The target is an eL8/eL30/eS12/Gadd45 domain-containing ribosomal protein from Veillonella, possibly just one domain of it. The starting design is an antibody Fv that sits against a largely helical face. All structures and outcomes here come from computational predictions assessed at the interface, not from measurements.

Target: MEIEVLTSAKKTIGAKQTSKAIMRGEVQMVFVANNSDDRVVLPILELCEKHAVPVNQEHSMEELGKAGKIKVKAAAIGVLR

Starting design: VH: QVQLLESGGGLVQPGRSLRLSCAASGFTISIYGMHWVRQPPGKGLEWVSGSSADGSDTVYADSVKGRFTISRDSAKNSLHLQMNSLRVEDTALYYCAKDFLGAIGDDDFGAPFEIWGQGTMVTVSS VL: AIRMTQSPSSLSASVGDRVTITCRASQSIDDDLNWYQQKPGKAPNLLIYAASTLESGVPSRFSGSGSGTDFTLTISSLQPEDFATYYCQQSDRKPVTFGGGTKVEIK

Modelled complex:
């Protein structure tokens, strides 16, 4: 799944909302920033593995924010089912 | 293999202090929220205290506030509970627990406790 | 603090029975409700989180439902290894709180 889908996809913004959605089984894929703090990233990666959710980590917080048309940088974005 | 091992319990008189330790292996505690939960003999679970991953946010049950202090030692990969001014009502098996995430309810969100230790017994009796 | 009221406090059941345990929160906790199983002499184990999501390795006879204030744990066909005490726990906000527990005993 390419980053461009974030413009129009139903999605969660930020580590907290994304983590909640993963725990509920609502997420088909997660984008995790490649320049975020390990304390934010590693729990999300573990949840994704636990729920068999694919992860893309090719993009920075700035790139994820721009692609999702978000006014702030984003550490994680969840694409909802 | 992920494990939590508590230690430091014992028999103490009211008004005295104890320091509990929880050694973590198989994961790095500085990434996750960590908690102390106690269970008096024959009774239910009572949450005691929690610490966010970086230690910047700590929370206490009202029954222990001002007497207990939760802390972390990242170099030793351990969690601690300093228990001062102990009372008979503090008698319990004390568990250490790891949650899924790094935050401790400061954002209207907490995580379930994924991994528990076996507990260390604290008995407060004169 | 959010009070968690669990019922019943105990029940007796036979192997094969359907068992239902309820948990009520004093105010809305959305779906931030977790269930734990504890056997005598052992630490609690996580069964269900986010109200209805089964933890890895938990048998499918366990299910959770509810949101807001009213939650239910169901064991569809009780097995010998399910005789234990069950606790609900809200993780929506601090301080974290547990229900009083439900002991499931052999009839």
């Amino acid at each position: 799944m390419e980053i461009e889908v974030l413009t129009s996809a139903k999605k969660t913004i930020g580590a907290k909302q994304t983590s909640k959605a993963i725990m509920r089984g609502e997420v088909q894929m997660v984008f995790v920033a490649n320049n975020s703090d390990d304390r934010v990233v590693l729990p999300i990666l573990e949840l994704c593995e636990k729920h068999a959710v694919p992860v893309n980590q090719e993009h920075s917080m700035e790139e994820l924010g721009k692609a999702g048309k978000i006014k702030v940088k984003a550490a994680a974005i969840g694409v909802l089912r | 293999q992920v494990q939590l091992l508590e230690s430091g319990g014992g028999l103490v008189q009211p008004g005295r202090s104890l320091r509990l330790s929880c050694a973590a292996s198989g994961f790095t505690i500085s990434i996750y929220g960590m908690h102390w939960v106690r269970q008096p003999p024959g009774k239910g679970l009572e949450w005691v205290s929690g610490s966010s991953a970086d230690g910047s946010d700590t929370v206490y049950a009202d029954s222990v506030k001002g007497r207990f202090t939760i802390s972390r030692d990242s170099a030793k990969n351990s969690l601690h509970l300093q228990m001062n001014s102990l009372r008979v009502e503090d008698t319990a098996l004390y568990y250490c627990a790891k949650d899924f995430l790094g935050a401790i309810g400061d954002d209207d969100f907490g995580a379930p406790f994924e991994i528990w230790g076996q507990g260390t017994m604290v008995t407060v009796s004169s | 603090a959010i009070r968690m009221t669990q019922s019943p406090s105990s029940l007796s059941a036979s192997v094969g029975d359907r068992v239902t345990i309820t948990c009520r929160a004093s105010q809305s906790i959305d779906d931030d409700l977790n269930w734990y199983q504890q056997k005598p002499g052992k630490a609690p184990n996580l069964l269900i989180y986010a109200a209805s999501t089964l933890e890895s390795g938990v048998p499918s006879r366990f299910s959770g439902s509810g949101s807001g204030t009213d939650f239910t744990l169901t064991i569809s066909s009780l097995q010998p290894e399910d005789f234990a005490t069950y606790y609900c726990q809200q993780s929506d906000r601090k301080p974290v709180t547990f229900g009083g527990g439900t002991k499931v005993e052999i009839k």

Numbering is sequential along each chain. Antibody residues are marked heavy or light, and all others are the target's. Heavy CDR-H1 and CDR-H2 lie along Arg39, Leu42, Pro43 and Glu46, while CDR-H3 reaches Lys16, Ser19, Met23 and Leu47. The light chain covers Lys20, Met23, Arg24, Lys50 and His51. Each trial is compared with the parent sequence, the best design so far.

## Trial 1

Light Ala50, in CDR-L2, rests against Met23 and Arg24. Suppose light Ala50→Val were present. Would the predicted binding be poorer?

No, better, and this becomes the parent sequence. Valine keeps both neighbours, while heavy Ile31 gains Asp38 and heavy Leu101 gains Met23. The slightly larger side chain probably fits more snugly.

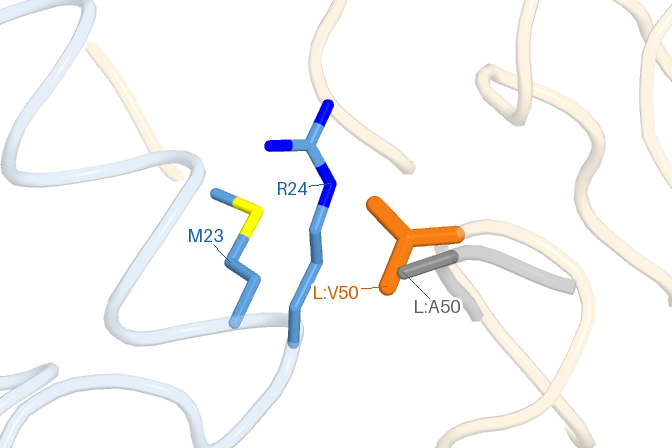
Light Ala50→Val beside Met23 and Arg24, with the old side chain gray, the new one orange and target residues blue. The close-ups each come from a single predicted structure, whose polar contacts are dashed; the text counts only contacts that most of the models share.

## Trial 2

Heavy Tyr32 touches Pro43 and hydrogen-bonds to Glu46. Heavy Asp54 forms a salt bridge with Arg39, as light Asp32 does with Lys20; heavy Phe109 has no steady contact. Are heavy Tyr32→Leu, Asp54→Ser and Phe109→Tyr with light Asp32→Ala bad news for predicted binding?

Yes, it suffers badly, and no reliable pose emerges. Removing two bridging carboxylates and an aromatic ring together may cost too much.

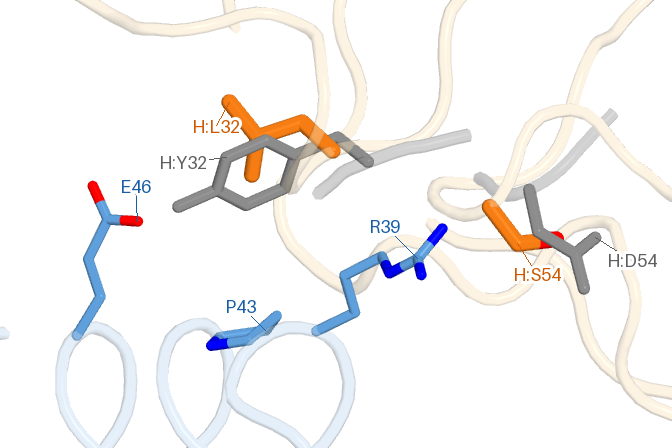
Heavy Tyr32→Leu and Asp54→Ser with Arg39, Pro43 and Glu46.

## Trial 3

Heavy Tyr32 meets Pro43 and Glu46, light Asp31 pairs with Arg24, light Val50 touches Met23 and Arg24, and light Asp92 has no steady partner. With heavy Tyr32→Trp and light Asp31→Leu, Val50→Ala and Asp92→Asn, is the variant predicted to bind less or more avidly?

More avidly, so all four carry forward, undoing the earlier valine and its added contacts. Heavy Trp32 lies against Pro43 and Glu46, light Leu31 against Arg24, and light Asn92 grazes Lys20. Light Asp32 now bridges Arg24 as well as Lys20. Adding nonpolar surface while keeping Arg24 paired may explain the gain, though no mutation can be credited alone.

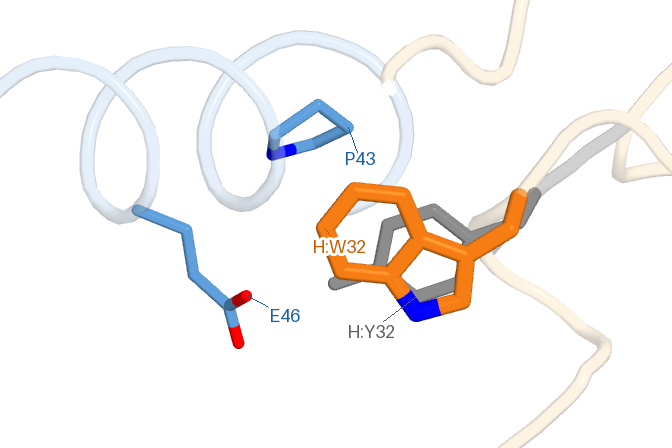
Heavy Tyr32→Trp with Pro43 and Glu46.

## Trial 4

Heavy Gly102 grazes Pro43, heavy Asp106 touches Lys16, and light Leu31 touches Arg24. Light Tyr49, in the framework, meets Met23 and Lys50 and hydrogen-bonds to His51. Are heavy Gly102→Ala and Asp106→Asn with light Leu31→Pro and Tyr49→Trp a predicted help, a hindrance, or neither?

A large hindrance, leaving the pose uncertain. Tryptophan lacks tyrosine's hydroxyl and proline restricts the backbone; either could contribute.

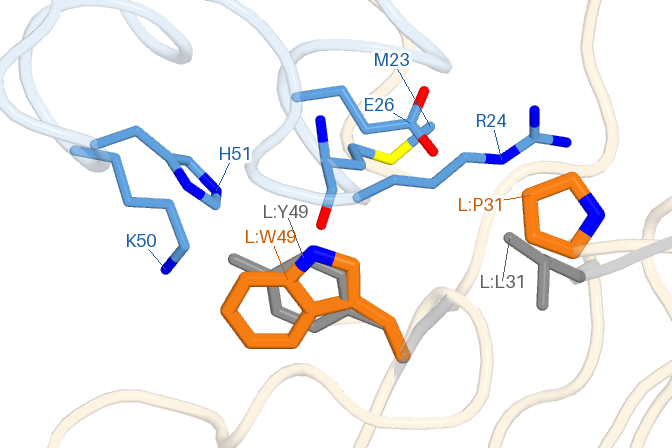
Light Tyr49→Trp and Leu31→Pro laid onto the earlier pose, with Met23, Arg24, Glu26, Lys50 and His51.

## Trial 5

Heavy Ile31, in CDR-H1, contacts Arg39 and Leu42. Suppose heavy Ile31→Val were present. Would the modelled binder be poorer?

No, about as good, and the parent sequence stays. Valine touches Leu42 and Pro43, while heavy Asp106 leaves Lys16. Either branched side chain seems adequate here.

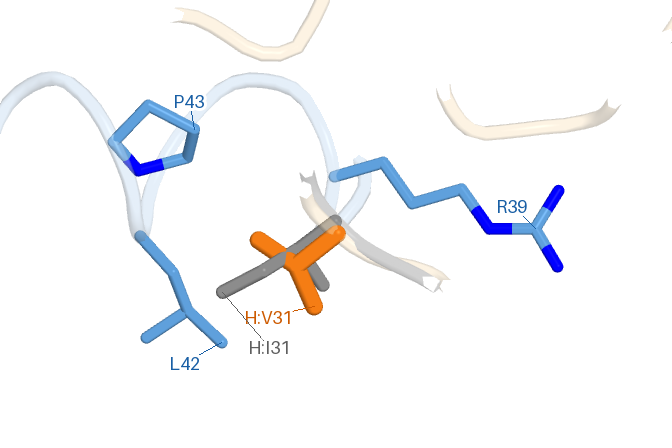
Heavy Ile31→Val with Arg39, Leu42 and Pro43.

## Trial 6

Heavy Asp108 pairs with Lys16. Light Leu31 touches Arg24, light Asp32 bridges Lys20 and Arg24, and light Asn92 grazes Lys20. Are heavy Asp108→Glu and light Leu31→Phe, Asp32→Asn and Asn92→Leu bad news for computed binding?

Yes, very bad, with no dependable placement. One suspect is light Asn32, similar to aspartate in shape but without the charge for either salt bridge.

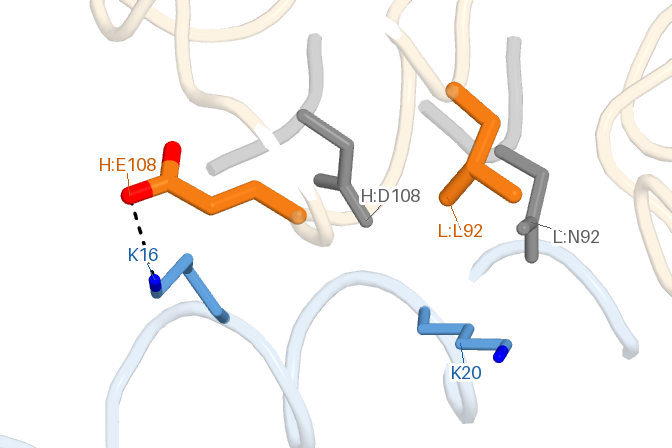
Heavy Asp108→Glu and light Asn92→Leu with Lys16 and Lys20.

## Trial 7

Heavy Trp32 covers Pro43 and Glu46, heavy Asp54 skims Arg39, and heavy Phe100 contacts Met23, Leu47 and Lys50. Light Asp32 holds Lys20 and Arg24. With heavy Trp32→Tyr, Asp54→Glu and Phe100→Ala plus light Asp32→Tyr, is binding expected to be less or more avid?

Far less avid, and the pose is unresolved. Alanine probably leaves the nonpolar patch uncovered, and tyrosine cannot replace the salt bridges.

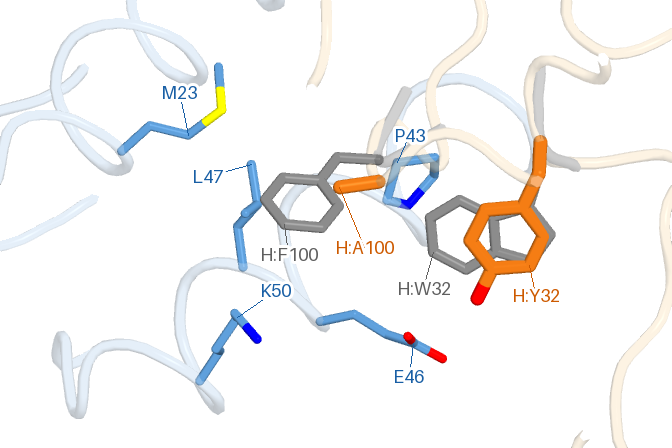
Heavy Phe100→Ala and Trp32→Tyr laid onto the earlier pose, with Met23, Pro43, Glu46, Leu47 and Lys50.

## Trial 8

Heavy Ile31 touches Arg39 and Leu42. Heavy Ala103 and Ala111 in CDR-H3, and light Arg93 in CDR-L3, make no steady contact. What is the predicted verdict on heavy Ile31→Val, Ala103→Gly and Ala111→Gly with light Arg93→Ser?

A help, and all four enter the parent sequence. Valine meets Leu42 and Pro43; the other three still lack steady contacts. Heavy Asp106 trades Lys16 for a hydrogen bond to the Ala15 backbone, and heavy Asp107 touches Ala15. Since valine alone was neutral, the glycines may let CDR-H3 settle, or losing arginine may suit this positively charged face.

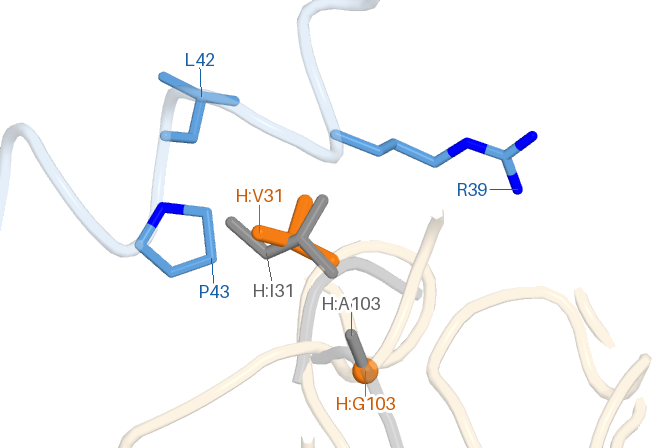
Heavy Ile31→Val and Ala103→Gly with Arg39, Leu42 and Pro43.

## Trial 9

Heavy Phe100 covers Met23, Leu47 and Lys50, and heavy Leu101 brushes Ser19, Met23, Pro43 and Leu47. Light Ala50 meets Met23 and Arg24, and light Thr53 hydrogen-bonds to the Met23 backbone. Suppose heavy Phe100→Trp and Leu101→Tyr joined light Ala50→Tyr and Thr53→Trp. Would predicted binding be poorer?

Yes, far poorer, without a trustworthy pose. Four larger side chains probably overcrowd Met23.

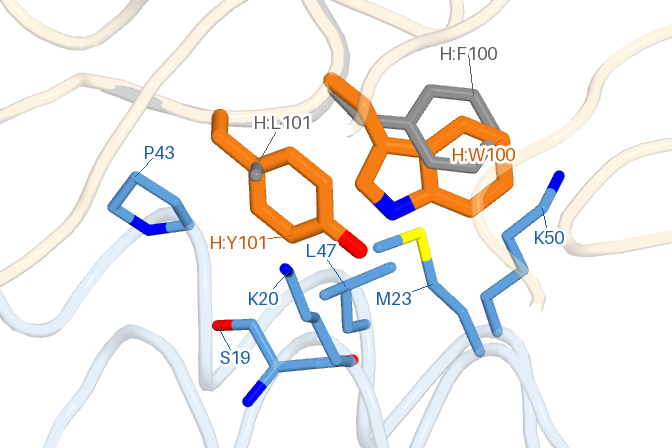
Heavy Phe100→Trp and Leu101→Tyr laid onto the earlier pose, with Ser19, Lys20, Met23, Pro43, Leu47 and Lys50.

## Trial 10

Heavy Ser30, in CDR-H1, only skims Arg39. Is heavy Ser30→Arg bad news for modelled binding?

No, it is neutral and is not kept. Arginine pairs with Asp38 but lies against the like-charged Arg39, and heavy Val31 shifts from Leu42 and Pro43 to Arg39. Gains and costs seem to cancel.

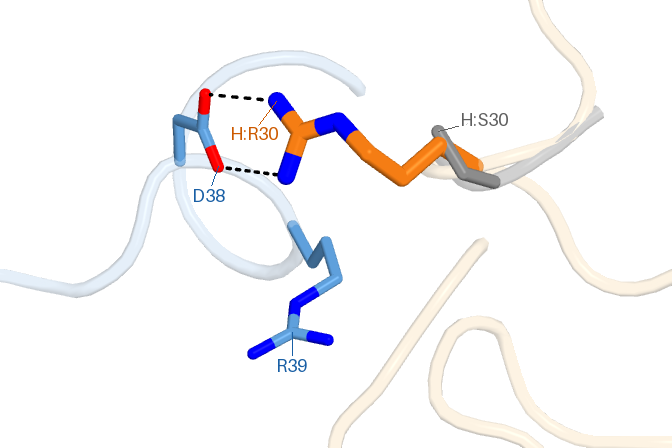
Heavy Ser30→Arg with Asp38 and Arg39.

## Trial 11

Heavy Trp32 lies against Pro43 and Glu46. Is the heavy Trp32→Tyr variant predicted to bind less or more avidly?

About equally, so tryptophan stays. Tyrosine keeps only Pro43, suggesting that a ring against the proline matters more than the Glu46 contact.

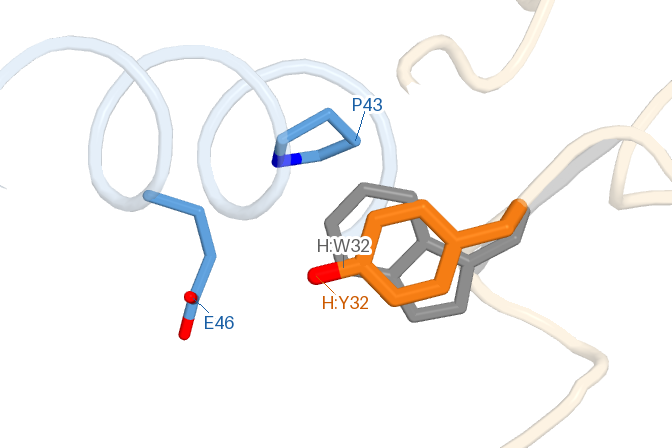
Heavy Trp32→Tyr with Pro43 and Glu46.

## Trial 12

Heavy Ser30 skims Arg39, heavy Ala53 has no steady contact, and heavy Ile104 touches Arg39 and Val40. Light Tyr49 meets Met23, Lys50 and His51. Are heavy Ser30→Gly, Ala53→Val and Ile104→Leu with light Tyr49→Arg an expected help, a hindrance, or neither?

A severe hindrance, with no clear placement. Arginine removes a well-connected ring and may repel Lys50, though the other mutations could share the blame.

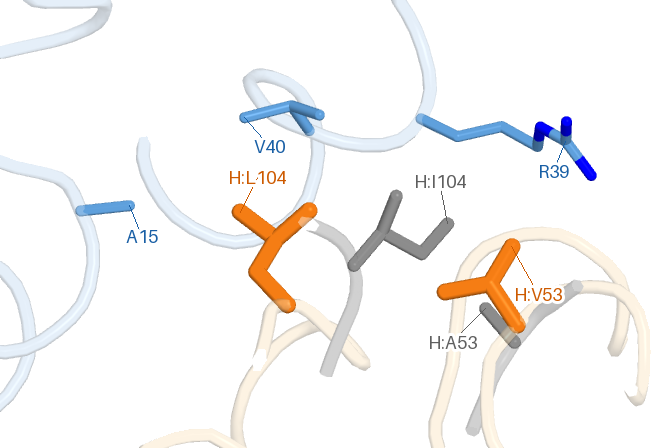
Heavy Ile104→Leu and Ala53→Val laid onto the earlier pose, with Ala15, Arg39 and Val40.

## Trial 13

Heavy Leu101 brushes Ser19, Met23, Pro43 and Leu47, and heavy Asp106 meets Gly14 and the Ala15 backbone. Light Asp32 bridges Lys20 and Arg24, and light Tyr49 touches Met23, Lys50 and His51. Suppose heavy Leu101→Thr and Asp106→Gln joined light Asp32→Gln and Tyr49→Ser. Would the computed binding be poorer?

Yes, much poorer, and the pose is in doubt. Two negative charges and considerable nonpolar surface disappear, probably weakening several anchors at once.

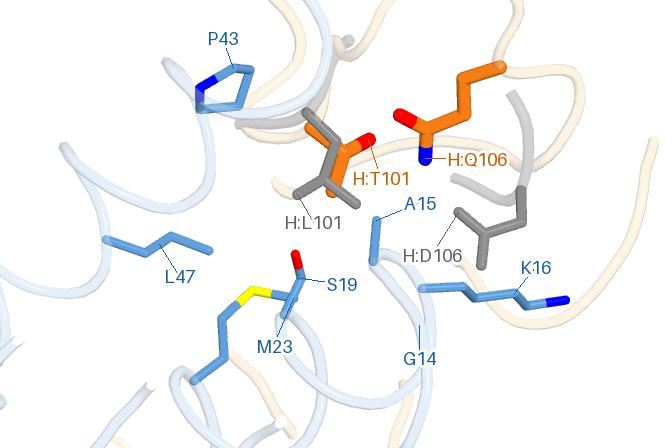
Heavy Asp106→Gln and Leu101→Thr laid onto the earlier pose, with Gly14, Ala15, Lys16, Ser19, Met23, Pro43 and Leu47.

## Trial 14

On the light chain, Asp30 grazes Arg24, Asp32 bridges Lys20 and Arg24, Ala50 touches Met23 and Arg24, and Glu55 pairs with Lys50. Are light Asp30→Gln, Asp32→Glu, Ala50→Val and Glu55→Gln bad news for predicted binding?

Yes, it suffers. Light Glu32 and Val50 preserve their contacts, and heavy Leu101 settles against Met23. However, light Gln30 leaves Arg24 and light Gln55 offers Lys50 only a hydrogen bond, so lost negative charge is a plausible cause.

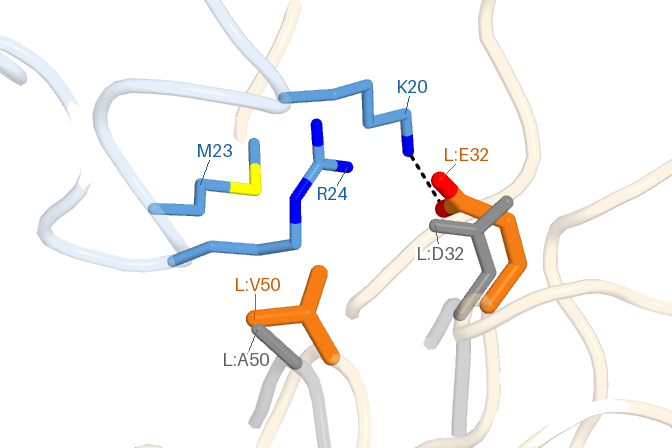
Light Asp32→Glu and Ala50→Val with Lys20, Met23 and Arg24.

## Trial 15

Heavy Trp32 covers Pro43 and Glu46. Light Leu31 touches Arg24, light Asp32 bridges Lys20 and Arg24, and light Asn92 grazes Lys20. With heavy Trp32→Phe and light Leu31→Asp, Asp32→Met and Asn92→Lys, is modelled binding less or more avid?

Far less avid. Phenylalanine keeps both contacts, light Asp31 pairs with Arg24, and heavy Lys98 gains a salt bridge to Glu46. Yet light Met32 merely touches Lys20, and light Lys92 adds positive charge without a partner. The new bridges apparently cannot compensate.

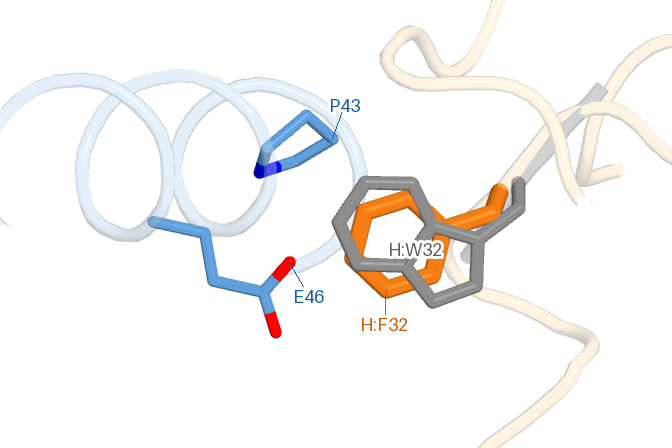
Heavy Trp32→Phe with Pro43 and Glu46.

## Trial 16

Heavy Trp32 meets Pro43 and Glu46, and heavy Asp106 meets Gly14 and Ala15. Light Leu31 touches Arg24, and light Asn92 skims Lys20. What is the predicted verdict on heavy Trp32→Arg and Asp106→Leu with light Leu31→Asp and Asn92→Leu?

A large hindrance, with no convincing pose. Arginine could in principle pair with Glu46, but losing the ring on Pro43 and the carboxylate near Ala15 may outweigh that.

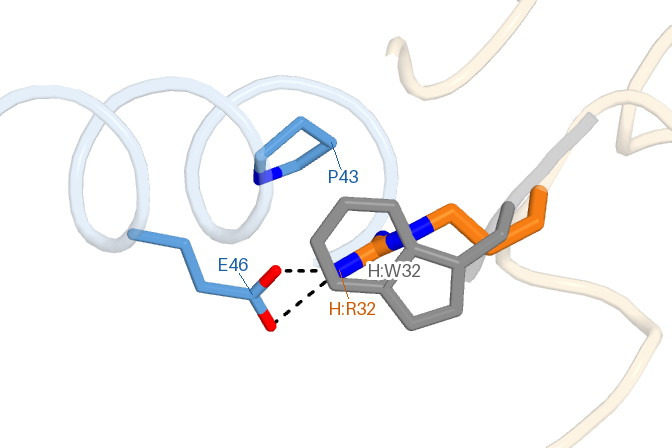
Heavy Trp32→Arg with Pro43 and Glu46.

## Trial 17

Heavy Asp107 touches Ala15, and heavy Asp108 pairs with Lys16. Light Asp32 bridges Lys20 and Arg24, and light Ala50 touches Met23 and Arg24. Suppose heavy Asp107→Asn and Asp108→Pro joined light Asp32→Glu and Ala50→Leu. Would predicted binding be poorer?

Yes, far poorer, and the antibody sits differently. Heavy Asn107 only grazes Lys16, while heavy Pro108 and light Leu50 have no steady contacts. Light Glu32 touches Lys16 and Lys20 without salt bridges. Lost charge, a stiffer loop or crowding by leucine could drive the shift.

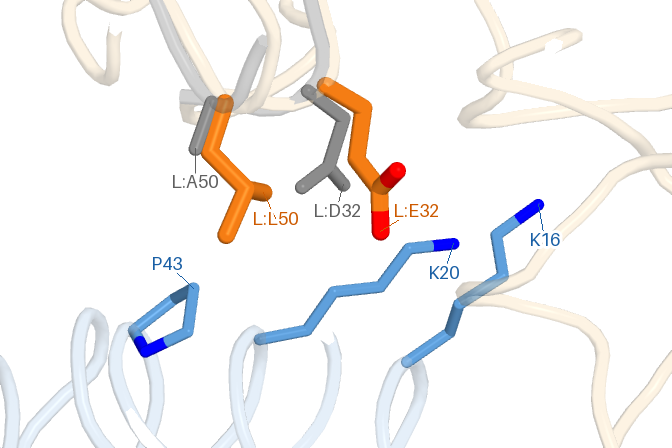
Light Asp32→Glu and Ala50→Leu with Lys16, Lys20 and Pro43, the old binder laid onto the new pose.

## What the target wants

The best design comes from trial 8. It is predicted to bind far better than the start, with a confidently modelled interface. It carries heavy Ile31→Val, Tyr32→Trp, Ala103→Gly and Ala111→Gly, and light Asp31→Leu, Asp92→Asn and Arg93→Ser.

Final design: VH: QVQLLESGGGLVQPGRSLRLSCAASGFTISVWGMHWVRQPPGKGLEWVSGSSADGSDTVYADSVKGRFTISRDSAKNSLHLQMNSLRVEDTALYYCAKDFLGGIGDDDFGGPFEIWGQGTMVTVSS VL: AIRMTQSPSSLSASVGDRVTITCRASQSIDLDLNWYQQKPGKAPNLLIYAASTLESGVPSRFSGSGSGTDFTLTISSLQPEDFATYYCQQSNSKPVTFGGGTKVEIK

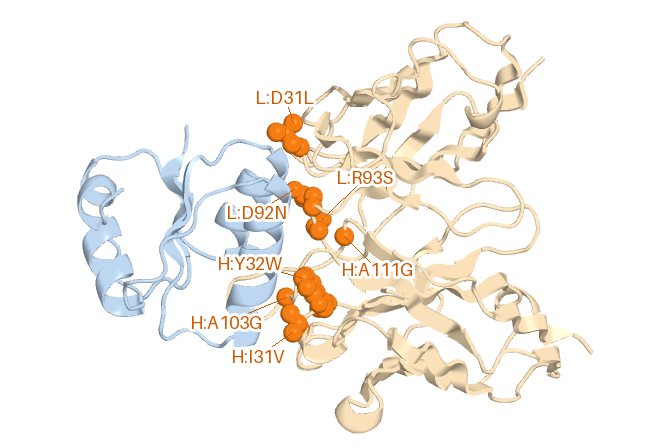
The final complex, with the target pale blue, the binder pale orange and side chains that differ from the start as orange spheres.

The predictions favor close nonpolar packing around Met23, provided by heavy Phe100 and Pro112, light Tyr49 and a small residue at light position 50. Light Tyr49 and Thr53 add hydrogen bonds to His51 and the Met23 backbone. Near Pro43, they favor tryptophan or tyrosine at heavy position 32 and valine or isoleucine at heavy position 31. Heavy Ile104 covers Arg39 and Val40, and light Leu31 lies along Arg24.

They also favor carboxylates facing the basic residues: light Asp32 for Lys20 and Arg24, heavy Asp108 for Lys16 and light Glu55 for Lys50, with heavy Asp106 at the Ala15 backbone. Because the losing variants combine mutations, individual blame remains uncertain. Still, the predictions argue against neutralizing these acids, replacing light Tyr49, removing the rings at heavy positions 32 and 100, or crowding Met23 with bulky side chains.